The target was phosphoglycerate mutase from Clostridium, possibly a single domain of the protein.

Target sequence: MNVGLIRHFKVDYRKSFFMTSKEFKNWEENYNISGVIRKDVELMGINWDKCYSSTLIRAITTAQHVYNDDIIQNDLIRETIIDPIFKSNLKLPYWFWAISGRIAWYFNHKSQQENKIITKEKAEKFVDLLLNEARKEGTENILIFTHGFFMYSLQKELKKRSFTGKLIYSPKNGILYLYKK

The binder was an antibody Fv, starting from these chains: VH: EVQLQESGPSLVKPSQTLSLTCSVTGDSVTSNYWSWIRKFPGNKLEYMGYIKSNGKARYHPSLKSRISITRDTSKNQHYLQLSSVTTEDTATYYCANINLDYWGEGTLVTVSA VL: DIVLTQSPATLSVTPGDSVSLSCRASQSIYDLLHWYQQKSHESPRLLIKYASELMSGIPSRFSGSGSGTDFTLSINSVETEDFGMYFCQQHLKPLRTFGGGTKLEIK

Predicted starting complex, target first:
Amino acid sequence: MNVGLIRHFKVDYRKSFFMTSKEFKNWEENYNISGVIRKDVELMGINWDKCYSSTLIRAITTAQHVYNDDIIQNDLIRETIIDPIFKSNLKLPYWFWAISGRIAWYFNHKSQQENKIITKEKAEKFVDLLLNEARKEGTENILIFTHGFFMYSLQKELKKRSFTGKLIYSPKNGILYLYKK
Amino acid sequence: EVQLQESGPSLVKPSQTLSLTCSVTGDSVTSNYWSWIRKFPGNKLEYMGYIKSNGKARYHPSLKSRISITRDTSKNQHYLQLSSVTTEDTATYYCANINLDYWGEGTLVTVSA
Amino acid sequence: DIVLTQSPATLSVTPGDSVSLSCRASQSIYDLLHWYQQKSHESPRLLIKYASELMSGIPSRFSGSGSGTDFTLSINSVETEDFGMYFCQQHLKPLRTFGGGTKLEIK
């Protein structure tokens, strides 16, 4: 059984390097309406029987450029939500908000509506759904379009379920990462 | 380079089955998805359906009761069958790959008594 | 079903004129729109993929723009070889659909 993970194409959007907490939280809205920068995707010569995508536009659009059949959208594989660690009108670097938000996520801090526990549950529930549908339909090769940060949680869950493959912390856009069982 | 060639009868009588062959060279019929498209006399294009690399096909809903797309991997060909034809099925029929960047030359099929 | 509406149905021009052909989708198809040219007795030829990506070998006088529901094919300084039918095609749904076509003809 093969599971292929692809991080969506790079989004065609220039972000400000300094942001208030509100601007950081609203940044995703502009990301969601922006186009993607298409590139050729190597699919390793595998006939992919089924395709799942995050419901975020950047992932859907990526999947539509790459996969030629029906794409099943699912909210569980959306990017892990990030919240600013505090509300402020100070303009701080975007990396400050991003890094502090992910540290807060790791420690299950109350600033984050999605914490490490919730992200793990999303990955577990999605892999359960994936494996149950695969057994019912007899599907062997499943392609999944998701996001850079969430992909790590999904990789860990697949390895927990006896799939072999590399744990990639910072996956490249539009690159297939293969997990085999 | 991929090349596609349609072949089959140019005249079919009403109520009969239209049968066309697409011969593929430069690629394997099992390594891609392959489409059938037709162009009516009024210059209207209709996407009829496609066959997947695993041999399963999908069809336009309006044709679903009358259409069959199949393949022969040993001959590297795929086929269109359209049953119970009428004069409204008179069209130029094309085979193409799934991305519709490679097309055959097309074959005119006239349905007439 | 995604319906593509092309306008105008016929466009009569003199060689050297610049023209724009419209394609409107019944729902957002993002950038998943292709443009084809078909001359008499020829197969359709892909000119532009993904709304704006010019295919190799297609003259630079052709360009495409738009996203969402509104798309435009532009031809700067039409040449005699450009006369024929032009079709848009959606690439969002696996069962593709085509627009009704625009006939580009000599005035």

The site combined a helical face (Ile57, Ile60, Thr61, Gln64, His65) with loop residues (Arg38, Asn47, Asn68, Asp69, Asp70). Binder residues carry H: or L: for the heavy or light chain and are numbered sequentially along each chain; unprefixed residues belong to the target. All structures and binding outcomes here were computed, and none came from experiment.

At the start, the heavy chain addressed the loops: H:Lys52 and H:Arg58 formed salt bridges in the Asp69/Asp70 patch, H:Tyr50 hydrogen-bonded to Asp69, and H:Tyr33 and H:Ile98 rested against Asn68. The light chain covered the helical face and Arg38. This design served as the first lead.

## Trial 1

L:Y30P/L:D31S/L:R96M caused a large decrease in predicted affinity. In CDR-L1, L:Tyr30 had rested against Ile57 and L:Asp31 had hydrogen-bonded to His65, while L:Arg96 in CDR-L3 only grazed Asn68. The variant could not be placed reliably on the target. Proline removed an aromatic surface and restricted the backbone, and serine shortened the reach toward His65, but any of the three mutations could have been responsible.

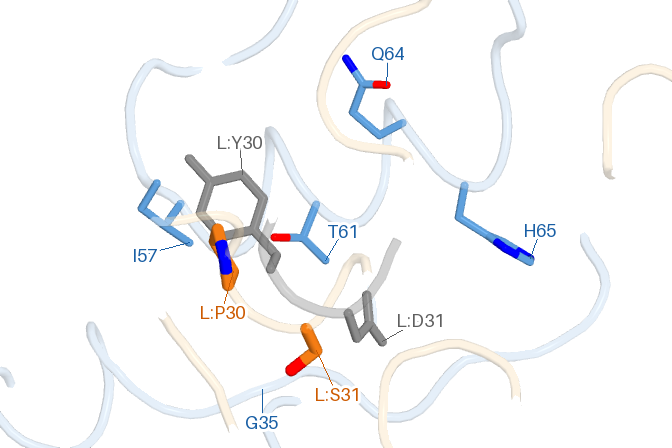
L:Y30P/L:D31S near Ile57, Thr61, Gln64 and His65, with old side chains in gray, new ones in orange and target residues in blue. The close-ups each come from a single predicted structure, whose polar contacts are dashed; the text follows the consensus of the predictions, so the two can differ.

## Trial 2

With L:D31Y/L:H91N, computed binding went up, and the variant became the current lead. L:Tyr31 kept a hydrogen bond to His65 and also packed against and hydrogen-bonded to Thr61. In CDR-L3, L:Asn91 brushed Gln64, where histidine had brushed both Gln64 and Asn68.

Elsewhere, L:Tyr30 reached Ile60, L:Tyr50 gained a hydrogen bond to His65 and L:Pro94 reached Asp70, although L:Leu32 lost its packing with His65. Fuller coverage of the helix plausibly explained the gain, but the two mutations were not separated.

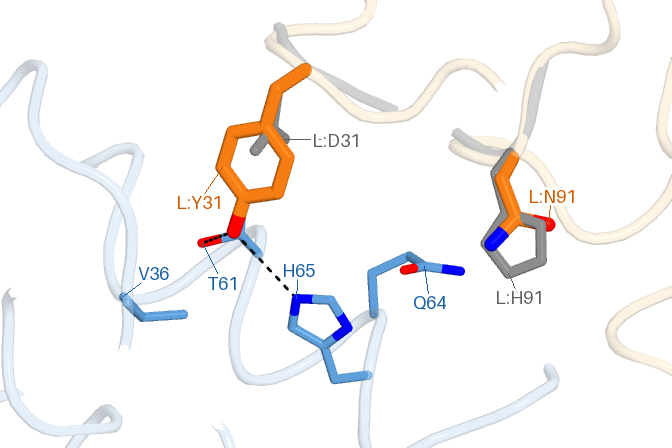
L:D31Y/L:H91N beside Thr61, Gln64 and His65, with the old binder laid onto the new pose.

## Trial 3

L:N91H/L:R96Q made the design far less likely to bind, by the model. Both CDR-L3 residues had been marginal, L:Asn91 near Gln64 and L:Arg96 near Asn68, yet no dependable pose remained. Such light contacts did not explain the result. Since histidine at L:91 had been compatible with the starting pose, suspicion fell on losing L:Arg96, which may have supported the surrounding loops.

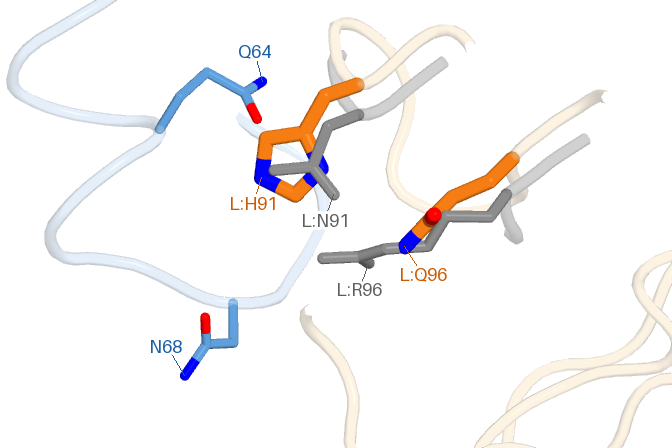
L:N91H/L:R96Q with Gln64 and Asn68.

## Trial 4

Predicted affinity fell sharply with L:L32V/L:Y50P. L:Leu32 had sat against Thr61 and Gln64, and L:Tyr50 in CDR-L2 had packed against Arg38 and His65 while hydrogen-bonding to the latter. The model found no convincing arrangement for the variant. Valine is shorter than leucine, and proline offers neither a flat aromatic face nor a hydroxyl, so both may have loosened the fit along the helix.

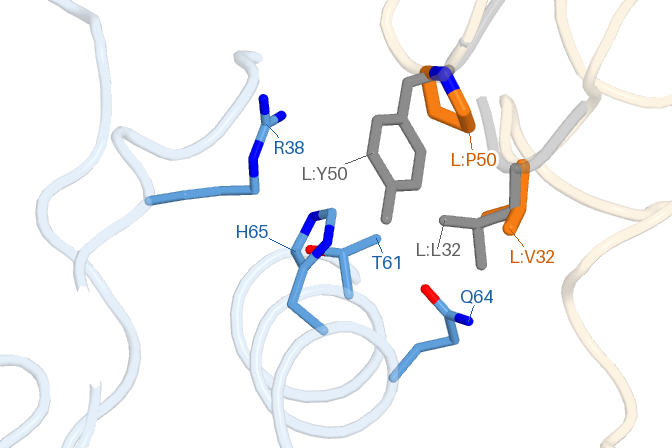
L:L32V/L:Y50P near Arg38, Thr61, Gln64 and His65, with the variant laid onto the earlier pose.

## Trial 5

L:Y50L/L:E53D sent computed binding far down. The lead had held Arg38 through both the L:Tyr50 ring and a salt bridge from L:Glu53; the variant's placement was uncertain. Leucine kept hydrophobic bulk but could not hydrogen-bond to His65 through its side chain, and aspartate kept the charge with less reach. Preserving general character was apparently not enough for this pair of CDR-L2 positions.

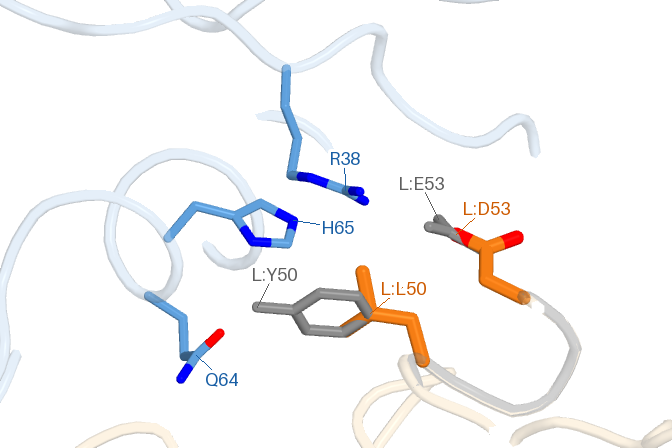
L:Y50L/L:E53D near Arg38, Gln64 and His65, with the variant laid onto the earlier pose.

## Trial 6

H:N54D/H:I98V/L:Y31D left predicted affinity about the same, and the current lead stayed. The pose, however, changed. L:Asp31 formed a salt bridge with Arg14 in place of the tyrosine's contacts with Thr61 and His65. In CDR-H3, H:Val98 met Ile33 instead of Asn68, and in CDR-H2, H:Asp54 skimmed Arg78 where asparagine had skimmed Asn47. Because the antibody had moved, the tie said little about these side chains at the original site.

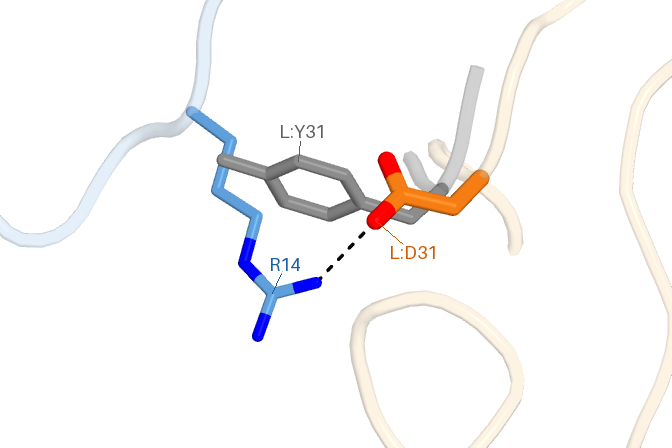
L:Y31D with Arg14, with the old binder laid onto the new pose.

## Trial 7

A steep decrease in predicted affinity followed L:L32H/L:Y50N/L:E53D. The original residues had covered Thr61 and Gln64 (L:Leu32), His65 (L:Tyr50) and Arg38 (L:Tyr50 and L:Glu53), and no trustworthy complex emerged without them. Histidine and asparagine can hydrogen-bond, but they probably made poor substitutes for the packing surfaces of leucine and tyrosine. The shorter acid may have added to the loss.

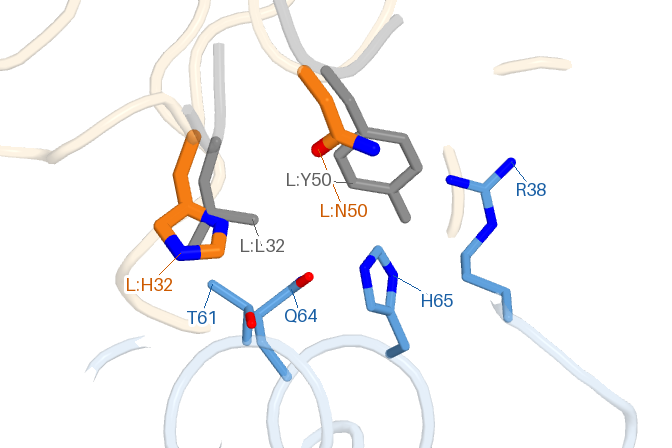
L:L32H/L:Y50N near Arg38, Thr61, Gln64 and His65, with the variant laid onto the earlier pose.

## Trial 8

Predicted affinity rose with H:S53T/L:N91H, which was carried forward as the current lead. In CDR-H2, H:Ser53 had hydrogen-bonded to Asn47 at the start but had since slipped to a faint contact. Threonine restored the bond, perhaps because its branched side chain held the hydroxyl in position, and H:Tyr50 added packing against Asp69.

L:His91 merely brushed Gln64, as asparagine had. The contacts therefore pointed to threonine, without isolating it. Tolerance of L:N91H here also strengthened the case against L:R96Q in trial 3.

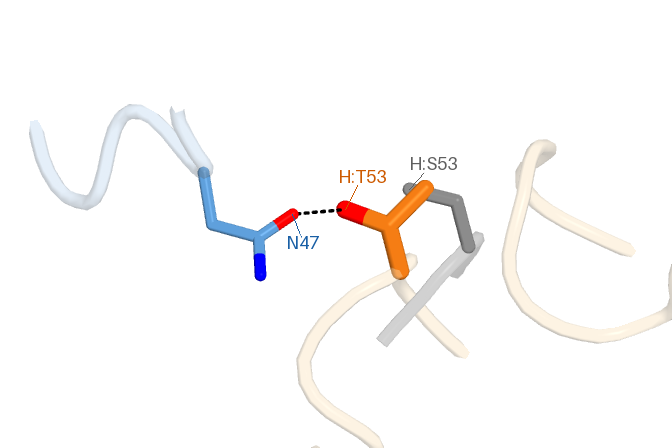
H:S53T with Asn47.

## Trial 9

L:Y30F/L:Y50R/L:P94V was much less likely to bind, by the model. L:Tyr30 had covered Ile57 and Ile60, L:Tyr50 had engaged Arg38 and His65, and L:Pro94 in CDR-L3 had lain against Asp69 and Asp70. The variant had no well-defined pose. Phenylalanine kept the ring and seemed the mildest change, whereas arginine put a positive charge near Arg38 and valine removed a backbone constraint.

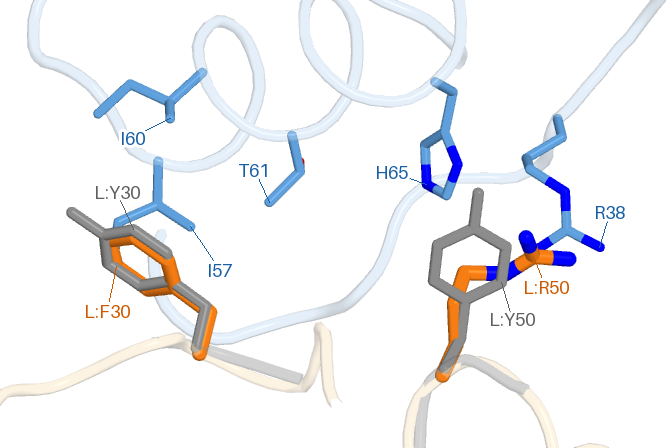
L:Y30F/L:Y50R near Arg38, Ile57, Ile60, Thr61 and His65, with the variant laid onto the earlier pose.

## Trial 10

H:N99K/L:Y31D/L:H91N produced a large increase in predicted affinity and became the current lead. In CDR-H3, asparagine had only grazed Asn68, but the longer H:Lys99 hydrogen-bonded to the backbone of His65. L:Asp31 gave up the tyrosine's contacts with Thr61 and His65 for a salt bridge to Arg38, which L:Glu53 no longer held. L:Asn91 made a backbone hydrogen bond with Gln64, where histidine had only a faint contact, and L:Leu32 gained packing against Thr61.

The starting design also had L:Asp31, and the trial 6 variant had it together with L:Asn91, so the gain probably depended on context. Lysine was the one residue not seen before and a plausible contributor, though it was never tested alone.

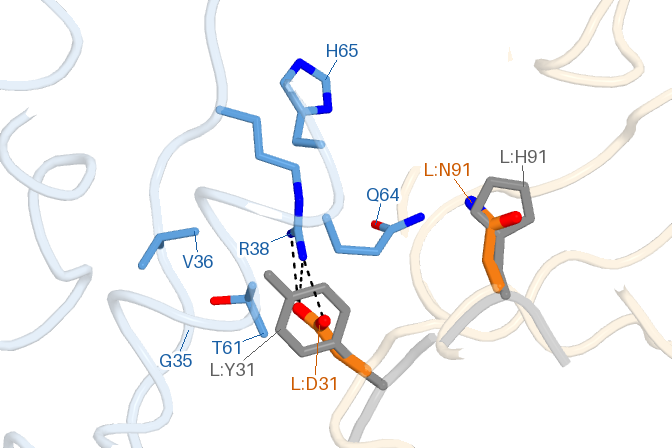
L:Y31D/L:H91N with Arg38, Thr61, Gln64 and His65.

## Trial 11

Computed binding went down with L:Y30G/L:L92F. L:Tyr30 had spanned Ile57, Ile60 and Thr61, while glycine made no lasting contact. In CDR-L3, L:Phe92 packed against Gln64, where leucine had only skimmed Ile60 and Gln64.

Other contacts shifted too. L:Asp31 traded its Arg38 salt bridge for a hydrogen bond to His65, L:Leu32 moved from Thr61 to His65, and H:Thr53 still touched Asn47 but lost its hydrogen bond. Uncovering the two isoleucines likely cost more than the new ring could repay.

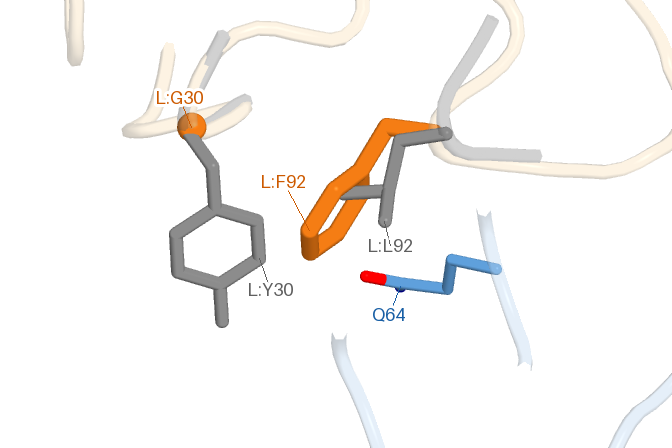
L:Y30G/L:L92F with Gln64, with the old binder laid onto the new pose.

## Trial 12

For L:Y50I/L:P94K, predicted affinity fell a long way. The tyrosine had bridged Arg38 and His65, and the proline had fitted against Asp69 and Asp70; the variant did not settle into a credible pose. Lysine might seem suited to those aspartates, but H:Lys52 and H:Arg58 already served that patch. Any benefit from the added charge was evidently outweighed, perhaps by losing the aromatic ring or the proline's rigidity.

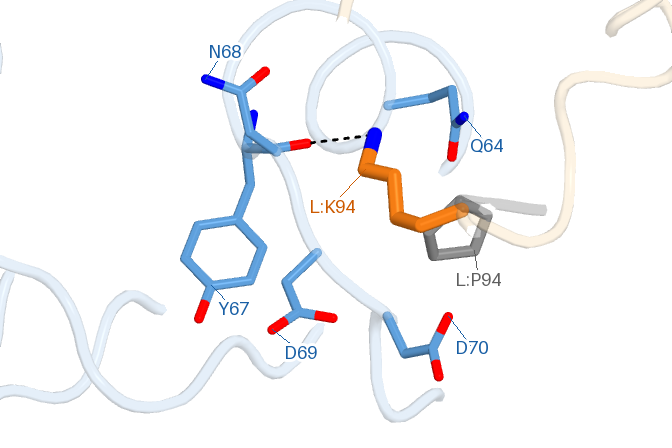
L:P94K near Gln64, Asn68, Asp69 and Asp70.

## Trial 13

H:Y33N/L:D31T greatly decreased predicted affinity. H:Tyr33 in CDR-H1 had rested against Asn68, and L:Asp31 had paired with Arg38. With both replaced, the model could not position the antibody with confidence. Asparagine offered much less packing surface and threonine could not form a salt bridge, so the variant probably weakened two separate anchors at once.

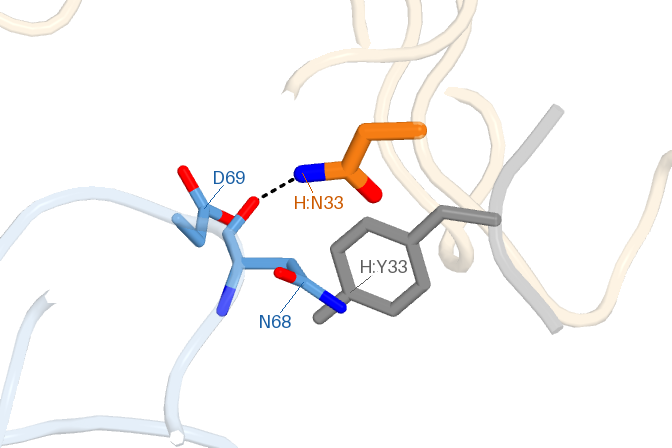
H:Y33N near Asn68 and Asp69.

## Trial 14

By the model, L:D31Q/L:L32V was less likely to bind. Neutral L:Gln31 only brushed Gly35, Arg38 and Thr61 in place of the aspartate's salt bridge. L:Val32 kept the leucine's contact with Gln64 but no longer reached Thr61. L:Glu53 resumed its salt bridge with Arg38, which may have cushioned the loss. The pose survived L:L32V here, suggesting that L:Y50P had been the more disruptive mutation in trial 4.

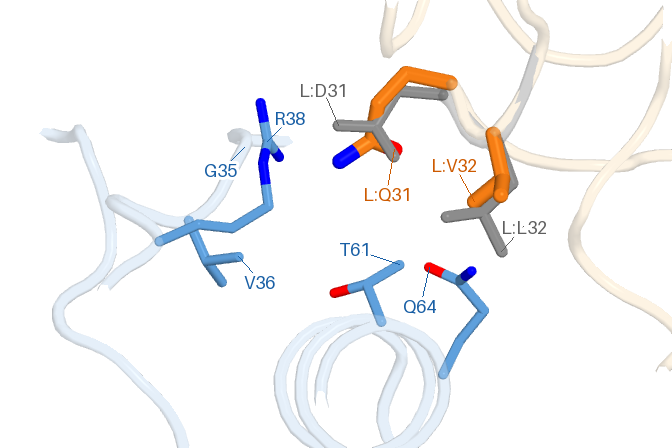
L:D31Q/L:L32V with Gly35, Arg38, Thr61 and Gln64.

## Trial 15

Computed binding went down steeply with H:Y50R/L:L32P/L:Y50F. H:Tyr50 in CDR-H2 had packed against and hydrogen-bonded to Asp69, L:Leu32 had covered Thr61 and Gln64, and L:Tyr50 had engaged Arg38 and His65. No reliable complex was found. Arginine may have crowded the nearby basic residues, proline may have distorted CDR-L1, and phenylalanine lacked the hydroxyl for His65. The value of that hydroxyl alone remained unresolved.

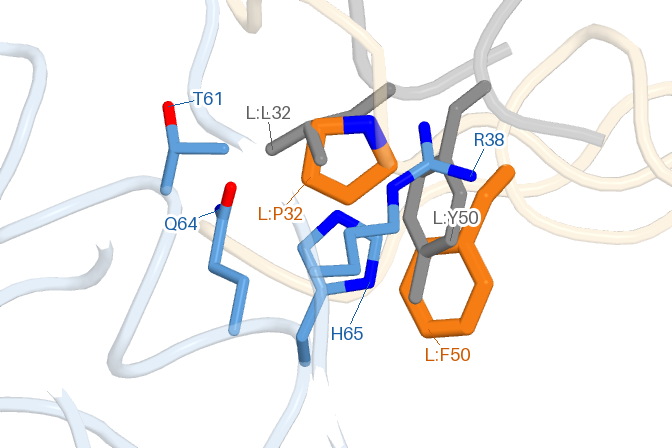
L:L32P/L:Y50F near Arg38, Thr61, Gln64 and His65, with the variant laid onto the earlier pose.

## Trial 16

L:Y50S/L:N91D brought a large fall in predicted affinity. L:Ser50 only grazed Arg38 and lost the tyrosine's packing and hydrogen bond with His65. L:Asp91 kept the backbone hydrogen bond with Gln64 that asparagine had made. The visible damage thus lay at L:50, where a hydroxyl on a short side chain seemed unable to stand in for tyrosine, although the new charge at L:91 could also have contributed.

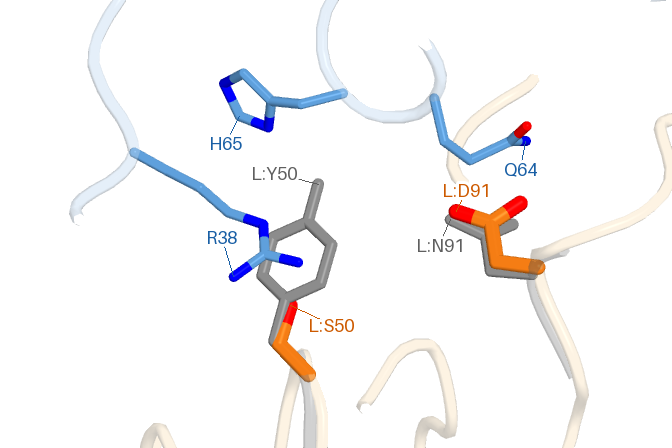
L:Y50S/L:N91D with Arg38, Gln64 and His65.

## Final design

The best design came from trial 10 and differed from the start by H:S53T/H:N99K/L:H91N, with L:31 back at its original aspartate. Its predicted affinity was far higher than that of the start, and its interface was modelled with confidence.

Final sequences: VH: EVQLQESGPSLVKPSQTLSLTCSVTGDSVTSNYWSWIRKFPGNKLEYMGYIKTNGKARYHPSLKSRISITRDTSKNQHYLQLSSVTTEDTATYYCANIKLDYWGEGTLVTVSA VL: DIVLTQSPATLSVTPGDSVSLSCRASQSIYDLLHWYQQKSHESPRLLIKYASELMSGIPSRFSGSGSGTDFTLSINSVETEDFGMYFCQQNLKPLRTFGGGTKLEIK

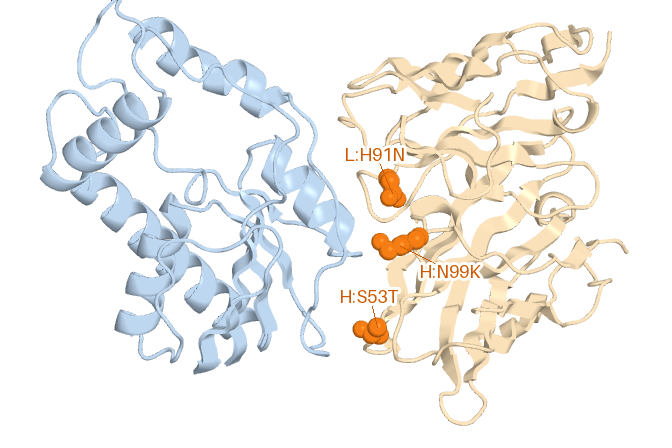
The final complex, with the target in pale blue, the binder in pale orange and side chains that differ from the start as orange spheres.

## What the target wanted

Along the helix and Arg38, the predictions favored substantial packing side chains: L:Tyr30 over Ile57, Ile60 and Thr61, L:Leu32 against Thr61 and Gln64, and L:Tyr50 against Arg38 and His65. Every variant that replaced L:Tyr50 lost heavily in computed binding, though each carried other mutations. Position L:31 depended on context: tyrosine served in earlier leads, while the best design used aspartate to pair with Arg38.

At the loops, the favored design set H:Lys52 and H:Arg58 against the Asp69/Asp70 patch, supported by H:Tyr50 and L:Pro94, with H:Tyr33 and H:Ile98 against Asn68. Hydrogen bonds completed the interface, from H:Thr53 to Asn47, from H:Lys99 to the His65 backbone, and between L:Asn91 and Gln64 by way of the backbone.

With the caveat that mutations always came in groups, the predictions argued against shrinking the interface tyrosines or L:Leu32, putting proline into CDR-L1 or CDR-L2, swapping L:Asp31 for a small or flexible neutral residue, and replacing L:Pro94 or L:Arg96. Extra positive charge near the aspartates did not rescue variants that gave up these packing residues.